The target was a DUF1878 family protein from Bacillaceae, or possibly one domain of it. Its site combined helical surface with a loop, and presented nonpolar side chains among charged and polar ones. The binder was a nanobody of 113 residues.

Target sequence: MDINEVMKRMNKLEYHQKLLLKVIENRNLEFFKLIVEKSLTEREVKDFFRLCEELSMELEEQKAEGFVYFHPLYNKFKYGLHKNLEPKEVVQACLAQGLFSSLMSEFVKYP

Starting nanobody: QVQLQESGGGLVQAGGSLRLSCAASGNIDIDDYSGWYRQAPGKEREFVAAIMRRGGTDYADSVKGRFTISRDNAKNTVYLQMNSLKPEDTAVYYCASGPQFYWGQGTQVTVSS

Here is the predicted structure of the unmutated complex.
């Protein structure tokens, strides 16, 4: 294991430690609890945020065009989601923490 | 150590406007995700608005069309323009930024009828 891999592991541990301290102090951080449980890195969380932003923009465009059915967007979410994350669990955790609320409010409707 | 500072709250009559500011210290990255949340007495903290890396925005249904979130990266500051305020908007407003979700101290907004 080279120094770059060691540094990546250390950065992940520091990120998780910061999140764990917040979980102890703040009860409504269900998404971050999930990130710790599934061992995602900060970069992987940023990737998730970028995916959700992209889908949120698509959702707004489709709503403006009169669409009322968004299962294809939910499929894009599932395909783009980190392998350790379960889609329904992530949707619920984001709603509980107040992240990407418009997007997740649509996604929660789909089985 | 305070990393985010909310300001701009106050007392305003229904139908009025307020502009909230959230100034971040230079080491906080407000670009990835910045959001406003509010907590009324006896209630859980709820989502109000968010702005994302590419400028995408998200609003709670209760404020859509009345509130506008924006960001000034040069000042490392996030804003919430609140128009057509209602008594139901009375709460302490908090900002949160980044993937680490730093919280501010909050600013009180009171809307009288």
């Amino acid at each position: 294991m080279d120094i770059n891999e060691v540094m990546k592991r250390m950065n992940k541990l520091e990120y998780h430690q910061k999140l764990l301290l917040k979980v102890i102090e703040n009860r409504n951080l269900e998404f971050f609890k999930l990130i710790v449980e599934k061992s995602l890195t900060e970069r992987e969380v940023k990737d998730f945020f970028r995916l959700c932003e992209e889908l949120s923009m698509e959702l707004e465009e489709q709503k403006a065009e009169g669409f009322v059915y968004f299962h294809p967007l939910y499929n894009k979410f599932k395909y783009g989601l980190h392998k350790n994350l379960e889609p329904k669990e992530v949707v619920q955790a984001c709603l509980a923490q107040g992240l990407f609320s418009s997007l997740m409010s649509e996604f929660v409707k789909y089985p | 150590q305070v990393q985010l500072q909310e300001s701009g709250g106050g007392l305003v009559q229904a139908g009025g406007s307020l502009r909230l500011s959230c100034a971040a210290s230079g080491n906080i990255d407000i670009d990835d995700y910045s959001g406003w949340y509010r907590q009324a007495p006896g209630k859980e903290r709820e989502f109000v608005a968010a702005i994302m890396r590419r400028g995408g925005t998200d609003y709670a249904d209760s404020v859509k069309g009345r509130f506008t979130i924006s960001r000034d990266n040069a000042k490392n500051t996030v804003y919430l323009q609140m128009n057509s305020l209602k008594p139901e908007d009375t709460a302490v407003y908090y900002c949160a930024s980044g993937p680490q979700f730093y919280w501010g101290q909050g600013t009180q907004v009171t809307v009288s009828s």

Residues are numbered sequentially along each chain, without antibody numbering conventions. Every structure and every effect on binding described here came from computation, not experiment.

In the starting model, Y33 of the binder's CDR1 loop lay against target F49, L99 and F100. CDR2 ran from target E53 to S102, CDR3 reached target K22 and F32, and framework residues Y37 and F47 rested on target G98. Each trial made one or more swaps in the running best, at first this starting design.

## Trial 1: G56->N

Relative to the start, G56->N in CDR2 made the nanobody a better predicted binder. Glycine had offered a backbone hydrogen bond to target E53, whereas asparagine packed against target M57. Binder R53 and R54 also lost their backbone bonds to that glutamate, but binder M52 gained contact with target S56, and binder R54 with target M57. This broader packing on the helix probably outweighed the losses. The variant became the running best.

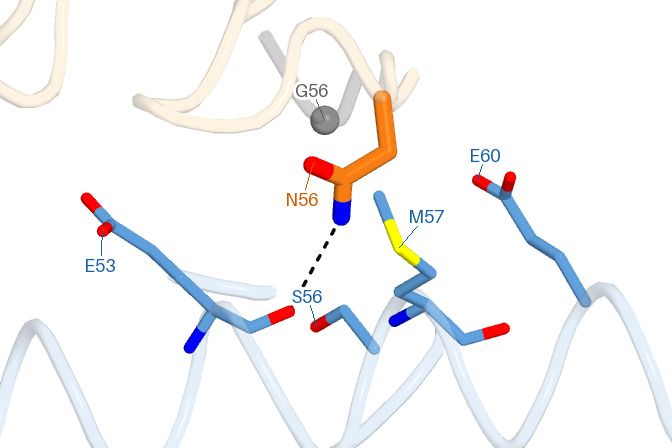
G56->N near target E53, S56, M57 and E60, with the old side chain gray, the new one orange and target residues blue. Each close-up shows one of several predicted models, with close polar atoms joined by dashes; the text counts only contacts that most of the models share.

## Trial 2: R53->S

The predicted effect of R53->S in CDR2 on binding was about neutral. Arginine had packed against target R50 despite their shared positive charge. Serine instead hydrogen-bonded to target E53 through both backbone and side chain. Lost packing may have offset the better polar match, and arginine was retained.

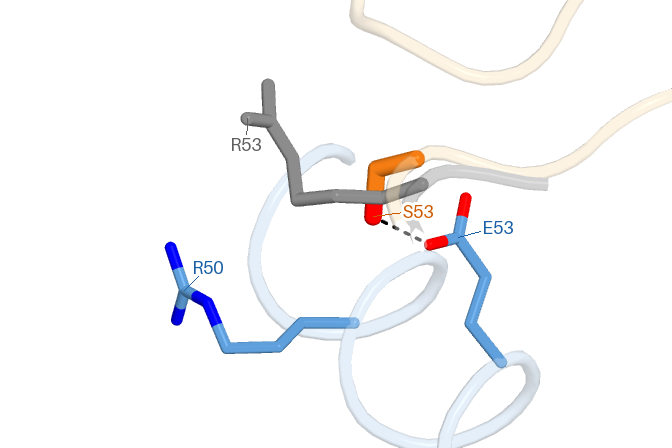
R53->S beside target R50 and E53.

## Trial 3: M52->L

The binder with M52->L in CDR2 was a weaker predicted hit than the running best. Methionine had touched target E53, S56 and F100, but leucine reached only F100, and binder N56 lost its packing on target M57. In these surroundings, the shorter, branched side chain seemed to fit the helix less well. The swap was not kept.

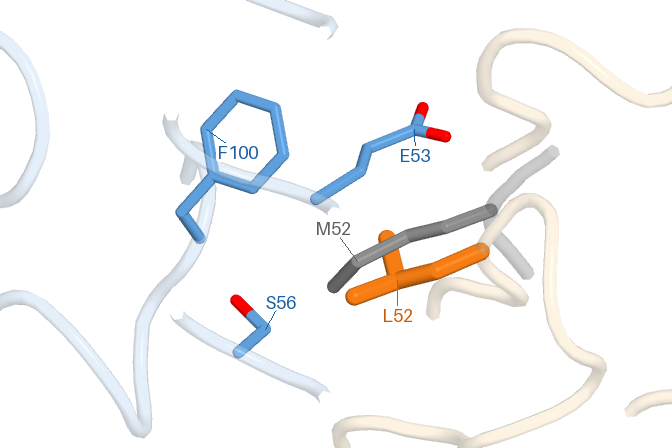
M52->L among target E53, S56 and F100.

## Trial 4: D32->I

Compared with the running best, D32->I in CDR1 made the nanobody a far poorer predicted binder. Aspartate had formed a salt bridge with target R50, which a hydrocarbon side chain cannot do. The variant could not be placed reliably on the target, so blaming the lost charge pair was an inference. Aspartate stayed.

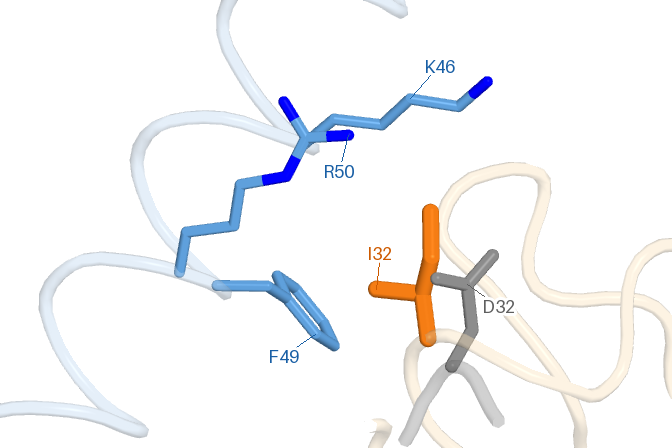
D32->I near target K46, F49 and R50.

## Trial 5: D58->L

The computed effect of D58->L in CDR2 was strongly detrimental, and no dependable binding geometry emerged. Aspartate had hydrogen-bonded to the backbone of target S101 and S102 and to the S102 side chain. Leucine is similar in shape but cannot accept hydrogen bonds, which suggested that filling the space was not enough. It was discarded.

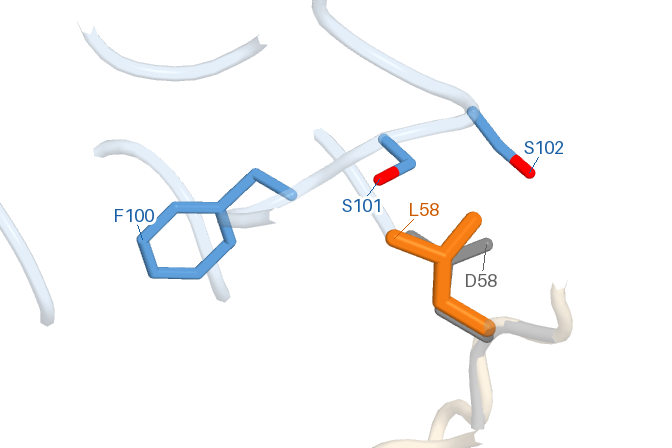
D58->L laid onto the earlier design's pose, beside target F100, S101 and S102.

## Trial 6: D58->S

The binder with D58->S was a much weaker predicted hit than the running best, and its placement was uncertain. Serine can form hydrogen bonds, but it is shorter than aspartate and uncharged. Engaging target S101 and S102 apparently required the reach or charge of the carboxylate, so aspartate remained.

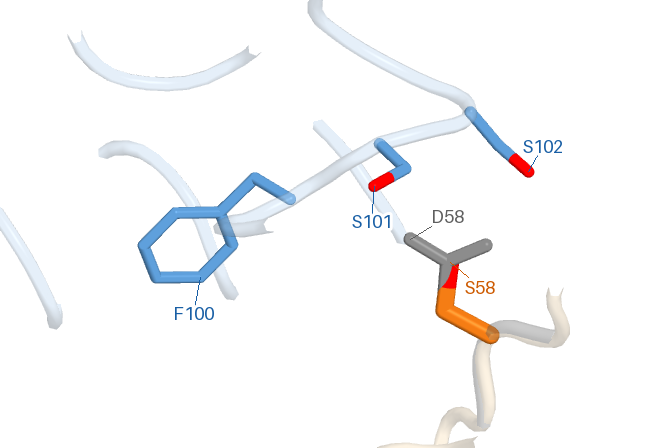
D58->S superimposed on the earlier design's pose, with target F100, S101 and S102.

## Trial 7: Y33->F

Relative to the running best, Y33->F in CDR1 gave a poorer predicted binder. Tyrosine had packed on target F49, L99 and F100 while hydrogen-bonding to the F100 backbone. Phenylalanine keeps the ring and removes only the hydroxyl, so that bond probably mattered, although the new model was too uncertain to confirm it. The swap was dropped.

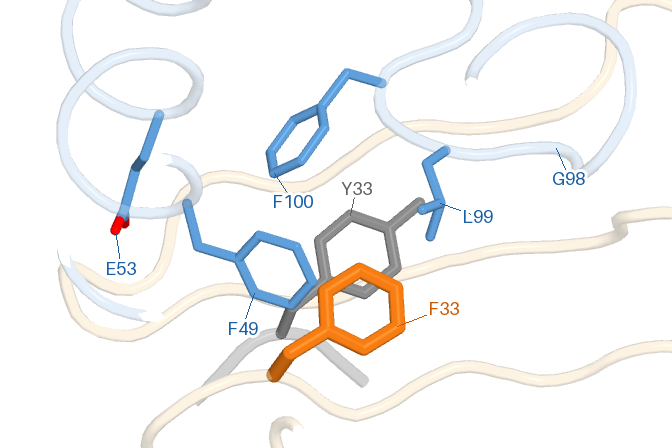
Y33->F among target F49, E53, G98, L99 and F100.

## Trial 8: Swaps at 52, 53, 54 and 58

The joint effect of M52->Y, R53->V, R54->K and D58->F on predicted binding was highly detrimental, leaving no credible model of the complex. These CDR2 swaps put bulky rings where methionine had met target F100 and aspartate had bonded to target S101 and S102. Losing the aspartate fitted the earlier results, but no single swap could be blamed. None was kept.

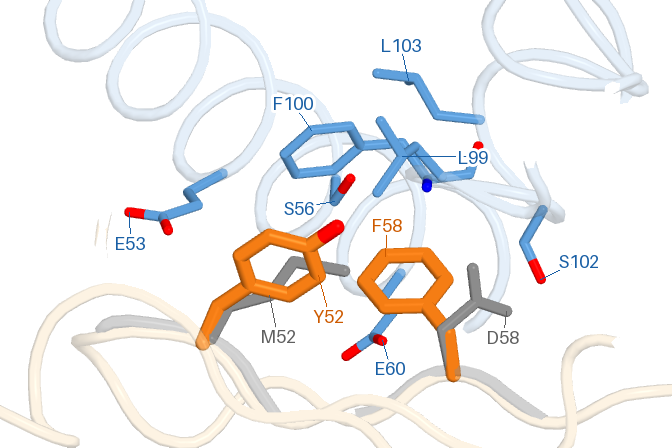
M52->Y and D58->F laid onto the earlier design's pose, near target E53, S56, E60, F100 and S102.

## Trial 9: R54->G

The binder with R54->G in CDR2 was a far weaker predicted hit than the running best. Arginine had packed on target M57 and formed a salt bridge with target E54. Glycine can do neither and may also loosen the loop. With no reliable geometry for the variant, these causes could not be separated. Arginine stayed.

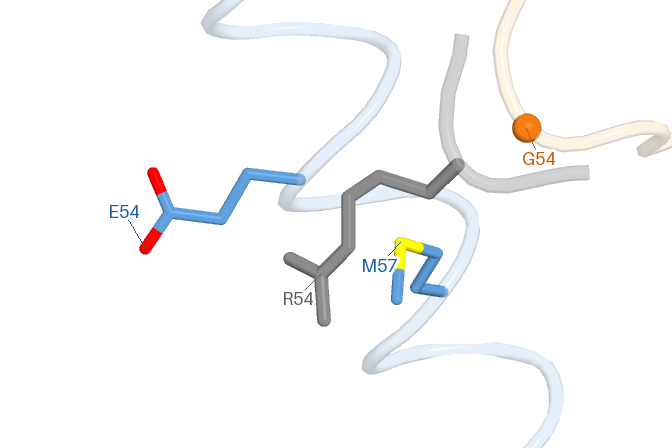
R54->G beside target E54 and M57.

## Trial 10: Y33->R

Against the running best, Y33->R made the nanobody a much poorer predicted binder, with no well-defined position on the target. Arginine can donate hydrogen bonds, as tyrosine had to the target F100 backbone. Its long, charged side chain, however, was probably a poor substitute for a ring against target L99 and F100. It was set aside.

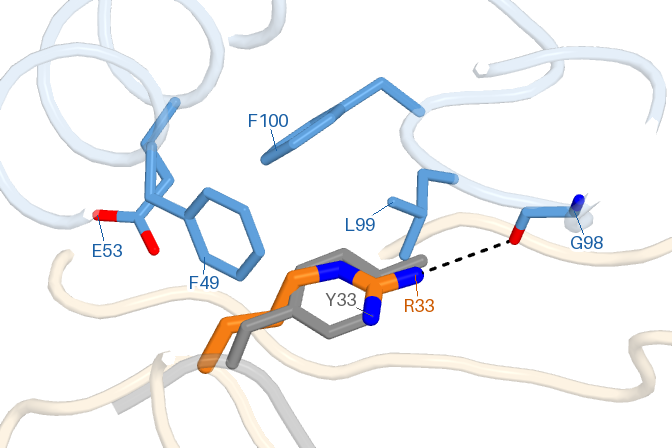
Y33->R near target F49, E53, G98, L99 and F100.

## Trial 11: Swaps at 33, 52, 99 and 101

The combined effect of Y33->H, M52->L, P99->Y and F101->L on predicted binding was favorable. In CDR1, histidine kept the packing on target L99 and F100 and the bond to the F100 backbone, but gave up target F49. In CDR3, proline had only grazed target F32 and V45, whereas the new tyrosine packed on target F49 and F100 and hydrogen-bonded to target E53. Binder L52 touched target E53 and F100, while binder L101 made less contact than phenylalanine had with target F32 and L99.

Nearby, binder Q100 exchanged a hydrogen bond to target E42 for bonding to target Q97, and binder R54 lost its salt bridge. The tyrosine was a plausible source of the gain, but the swaps were tested together. Notably, M52->L had been unfavorable alone, so a swap's value may depend on its neighbors. All four entered the running best.

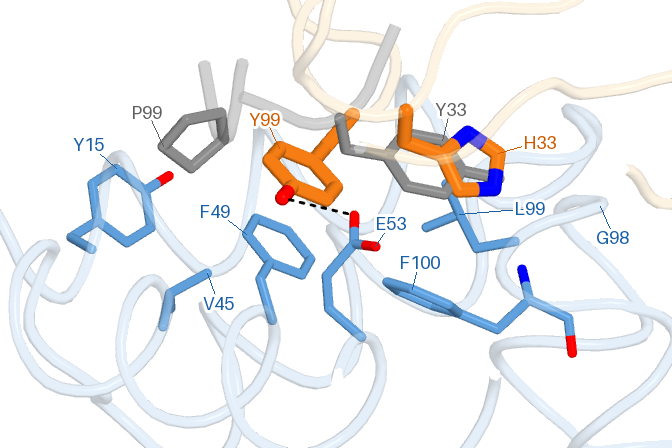
Y33->H and P99->Y near target F49, E53, G98, L99 and F100.

## Trial 12: Y99->V

The binder with Y99->V in CDR3 was a far weaker predicted hit than the new running best. Valine still touched target F49 and picked up target L99, but lost the packing on target F100 and the hydrogen bond to target E53. That glutamate now paired with binder R53 but also lay near the like-charged binder D32. Tyrosine's ability to span the aromatic patch and the glutamate appeared important, and it was retained.

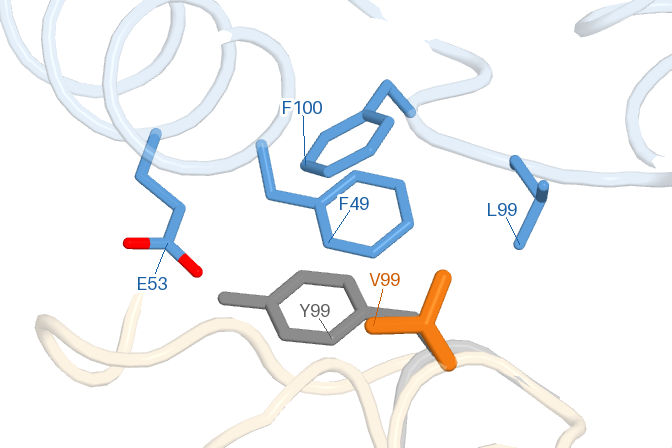
Y99->V among target F49, E53, L99 and F100.

## Trial 13: L52->N

Relative to the running best, L52->N in CDR2 produced a far poorer predicted binder. Asparagine kept contact with target F100 but not with target E53. Binder H33 also lost its bond to the target F100 backbone, and binder Y37 its packing on target G98. A nonpolar side chain here, whether methionine or leucine, seemed to help seat the surrounding interface. Leucine stayed.

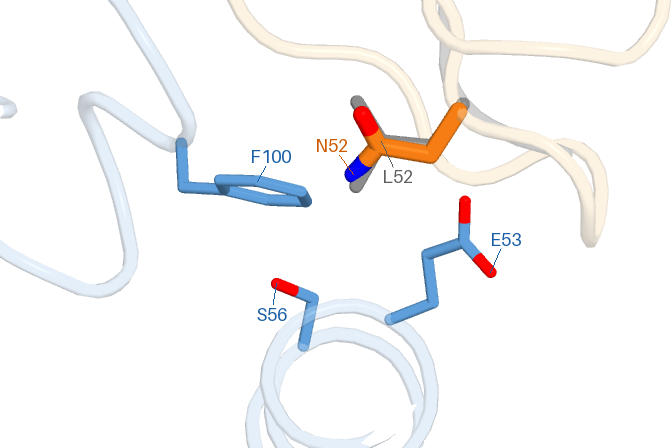
L52->N beside target E53, S56 and F100.

## Trial 14: Swaps at 53, 54, 57 and 99

The computed effect of R53->T, R54->Y and T57->V in CDR2, with Y99->I in CDR3, was strongly detrimental, and no trustworthy geometry resulted. Binder T57 had only brushed target S102, but binder R54 had packed on target M57. Isoleucine, like valine, lacks the ring and hydroxyl that had engaged target F100 and E53. That loss may have contributed, though it was not isolated. The set was discarded.

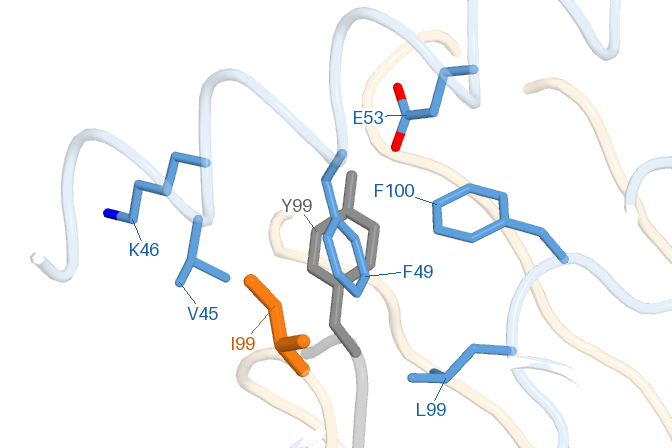
Y99->I near target V45, K46, F49, E53, L99 and F100.

## Trial 15: Swaps at 53, 54, 58 and 99

The binder with R53->G, R54->Q, D58->Y and Y99->G was a much weaker predicted hit than the running best and could not be positioned with confidence. It lacked both the aspartate that had bonded to target S101 and S102 and the tyrosine that had covered target F49 and F100. Either loss might have sufficed, and the new glycines may have added flexibility. Nothing was carried forward.

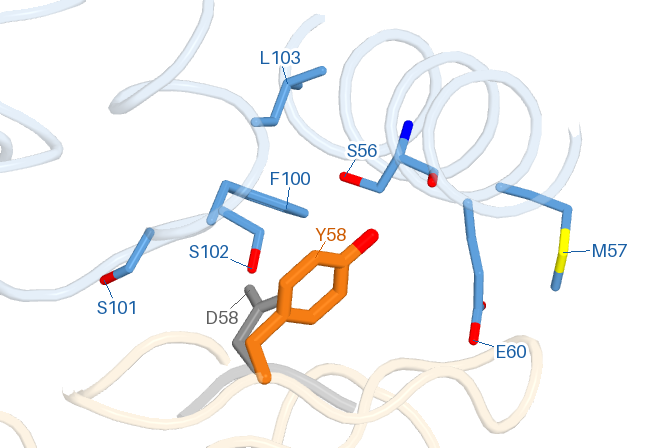
D58->Y overlaid on the earlier design's pose, near target S56, E60, F100, S101 and S102.

## Trial 16: N56->Y

Compared with the running best, N56->Y in CDR2 made the nanobody a poorer predicted binder. Despite its size, tyrosine only grazed target M57, where asparagine had packed. Binder R54 regained its salt bridge with target E54, but binder H33 and R53 lost their bonds to target F100 and E53. The ring may have nudged the interface out of alignment, and asparagine was kept.

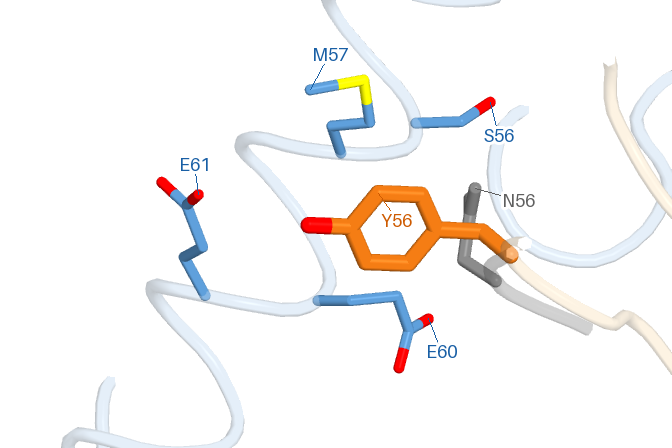
N56->Y beside target S56, M57, E60 and E61.

## Trial 17: Q100->N

The predicted effect of Q100->N in CDR3 on binding was favorable. Asparagine, shorter by one methylene group, kept a hydrogen bond to the target Q97 side chain and the packing on target L99. It gave up glutamine's packing on target Q97 and the bond to its backbone. These contacts did not explain the gain, though a shorter side chain has less freedom to lose on binding. The variant became the running best.

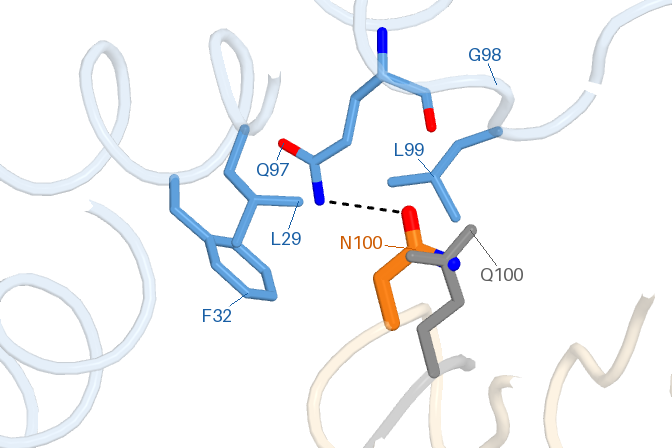
Q100->N near target L29, F32, Q97, G98 and L99.

## Trial 18: Swaps at 56, 99, 100 and 101

The binder with N56->K, Y99->E, N100->D and L101->I was a far weaker predicted hit than the running best, with no reliable fit to the target. Glutamate at binder position 99 removed the ring and could have repelled target E53. The other swaps altered residues that had met target M57, Q97, and K18 and K22, respectively. Their individual effects were unknown, and none was adopted.

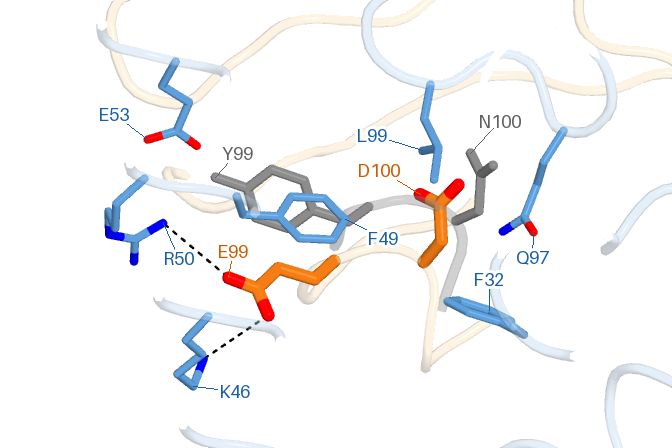
Y99->E and N100->D near target F49, R50, E53, Q97 and L99.

## What the predictions favored

The best design overall came from trial 17 and carried Y33->H, M52->L, G56->N, P99->Y, Q100->N and F101->L. Its interface was modelled with confidence, and it was predicted to bind far better than the start.

Final nanobody: QVQLQESGGGLVQAGGSLRLSCAASGNIDIDDHSGWYRQAPGKEREFVAAILRRGNTDYADSVKGRFTISRDNAKNTVYLQMNSLKPEDTAVYYCASGYNLYWGQGTQVTVSS

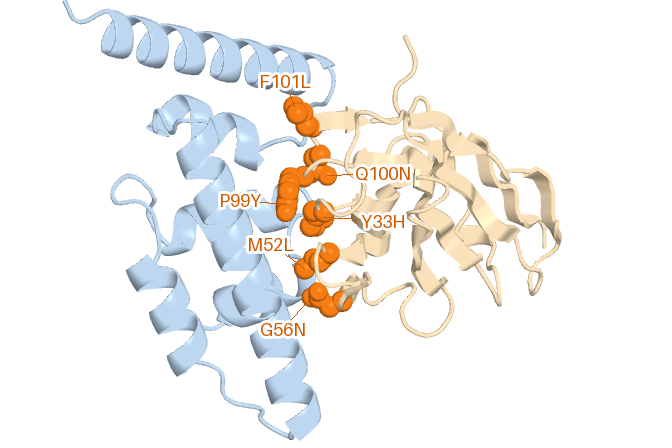
The final complex, with the target pale blue, the binder pale orange and side chains that differ from the start as orange spheres.

The interface centered on target F100 and its neighbors F49, E53 and L99. Here the predictions favored a ring able to donate a hydrogen bond at binder position 33, a nonpolar side chain at 52, and tyrosine at 99. Around this core they favored aspartate at binder position 58 for target S101 and S102, arginine at 54 and a compact amide at 56 for target M57, and asparagine at 100 for target Q97. Binder Y37 and F47 on target G98, and binder L101 on target K18 and K22, completed the interface but were never varied alone. Binder position 53 tolerated serine.

The predictions argued against replacing binder D58, or making binder D32 nonpolar, even though the latter was not among the final contacts. They also disfavored phenylalanine or arginine at binder position 33, asparagine at 52, glycine at 54, a bulky ring at 56 and a small aliphatic residue in place of tyrosine at 99. Above all, they favored side chains that covered the target's nonpolar patch while hydrogen-bonding to the polar groups at its edge.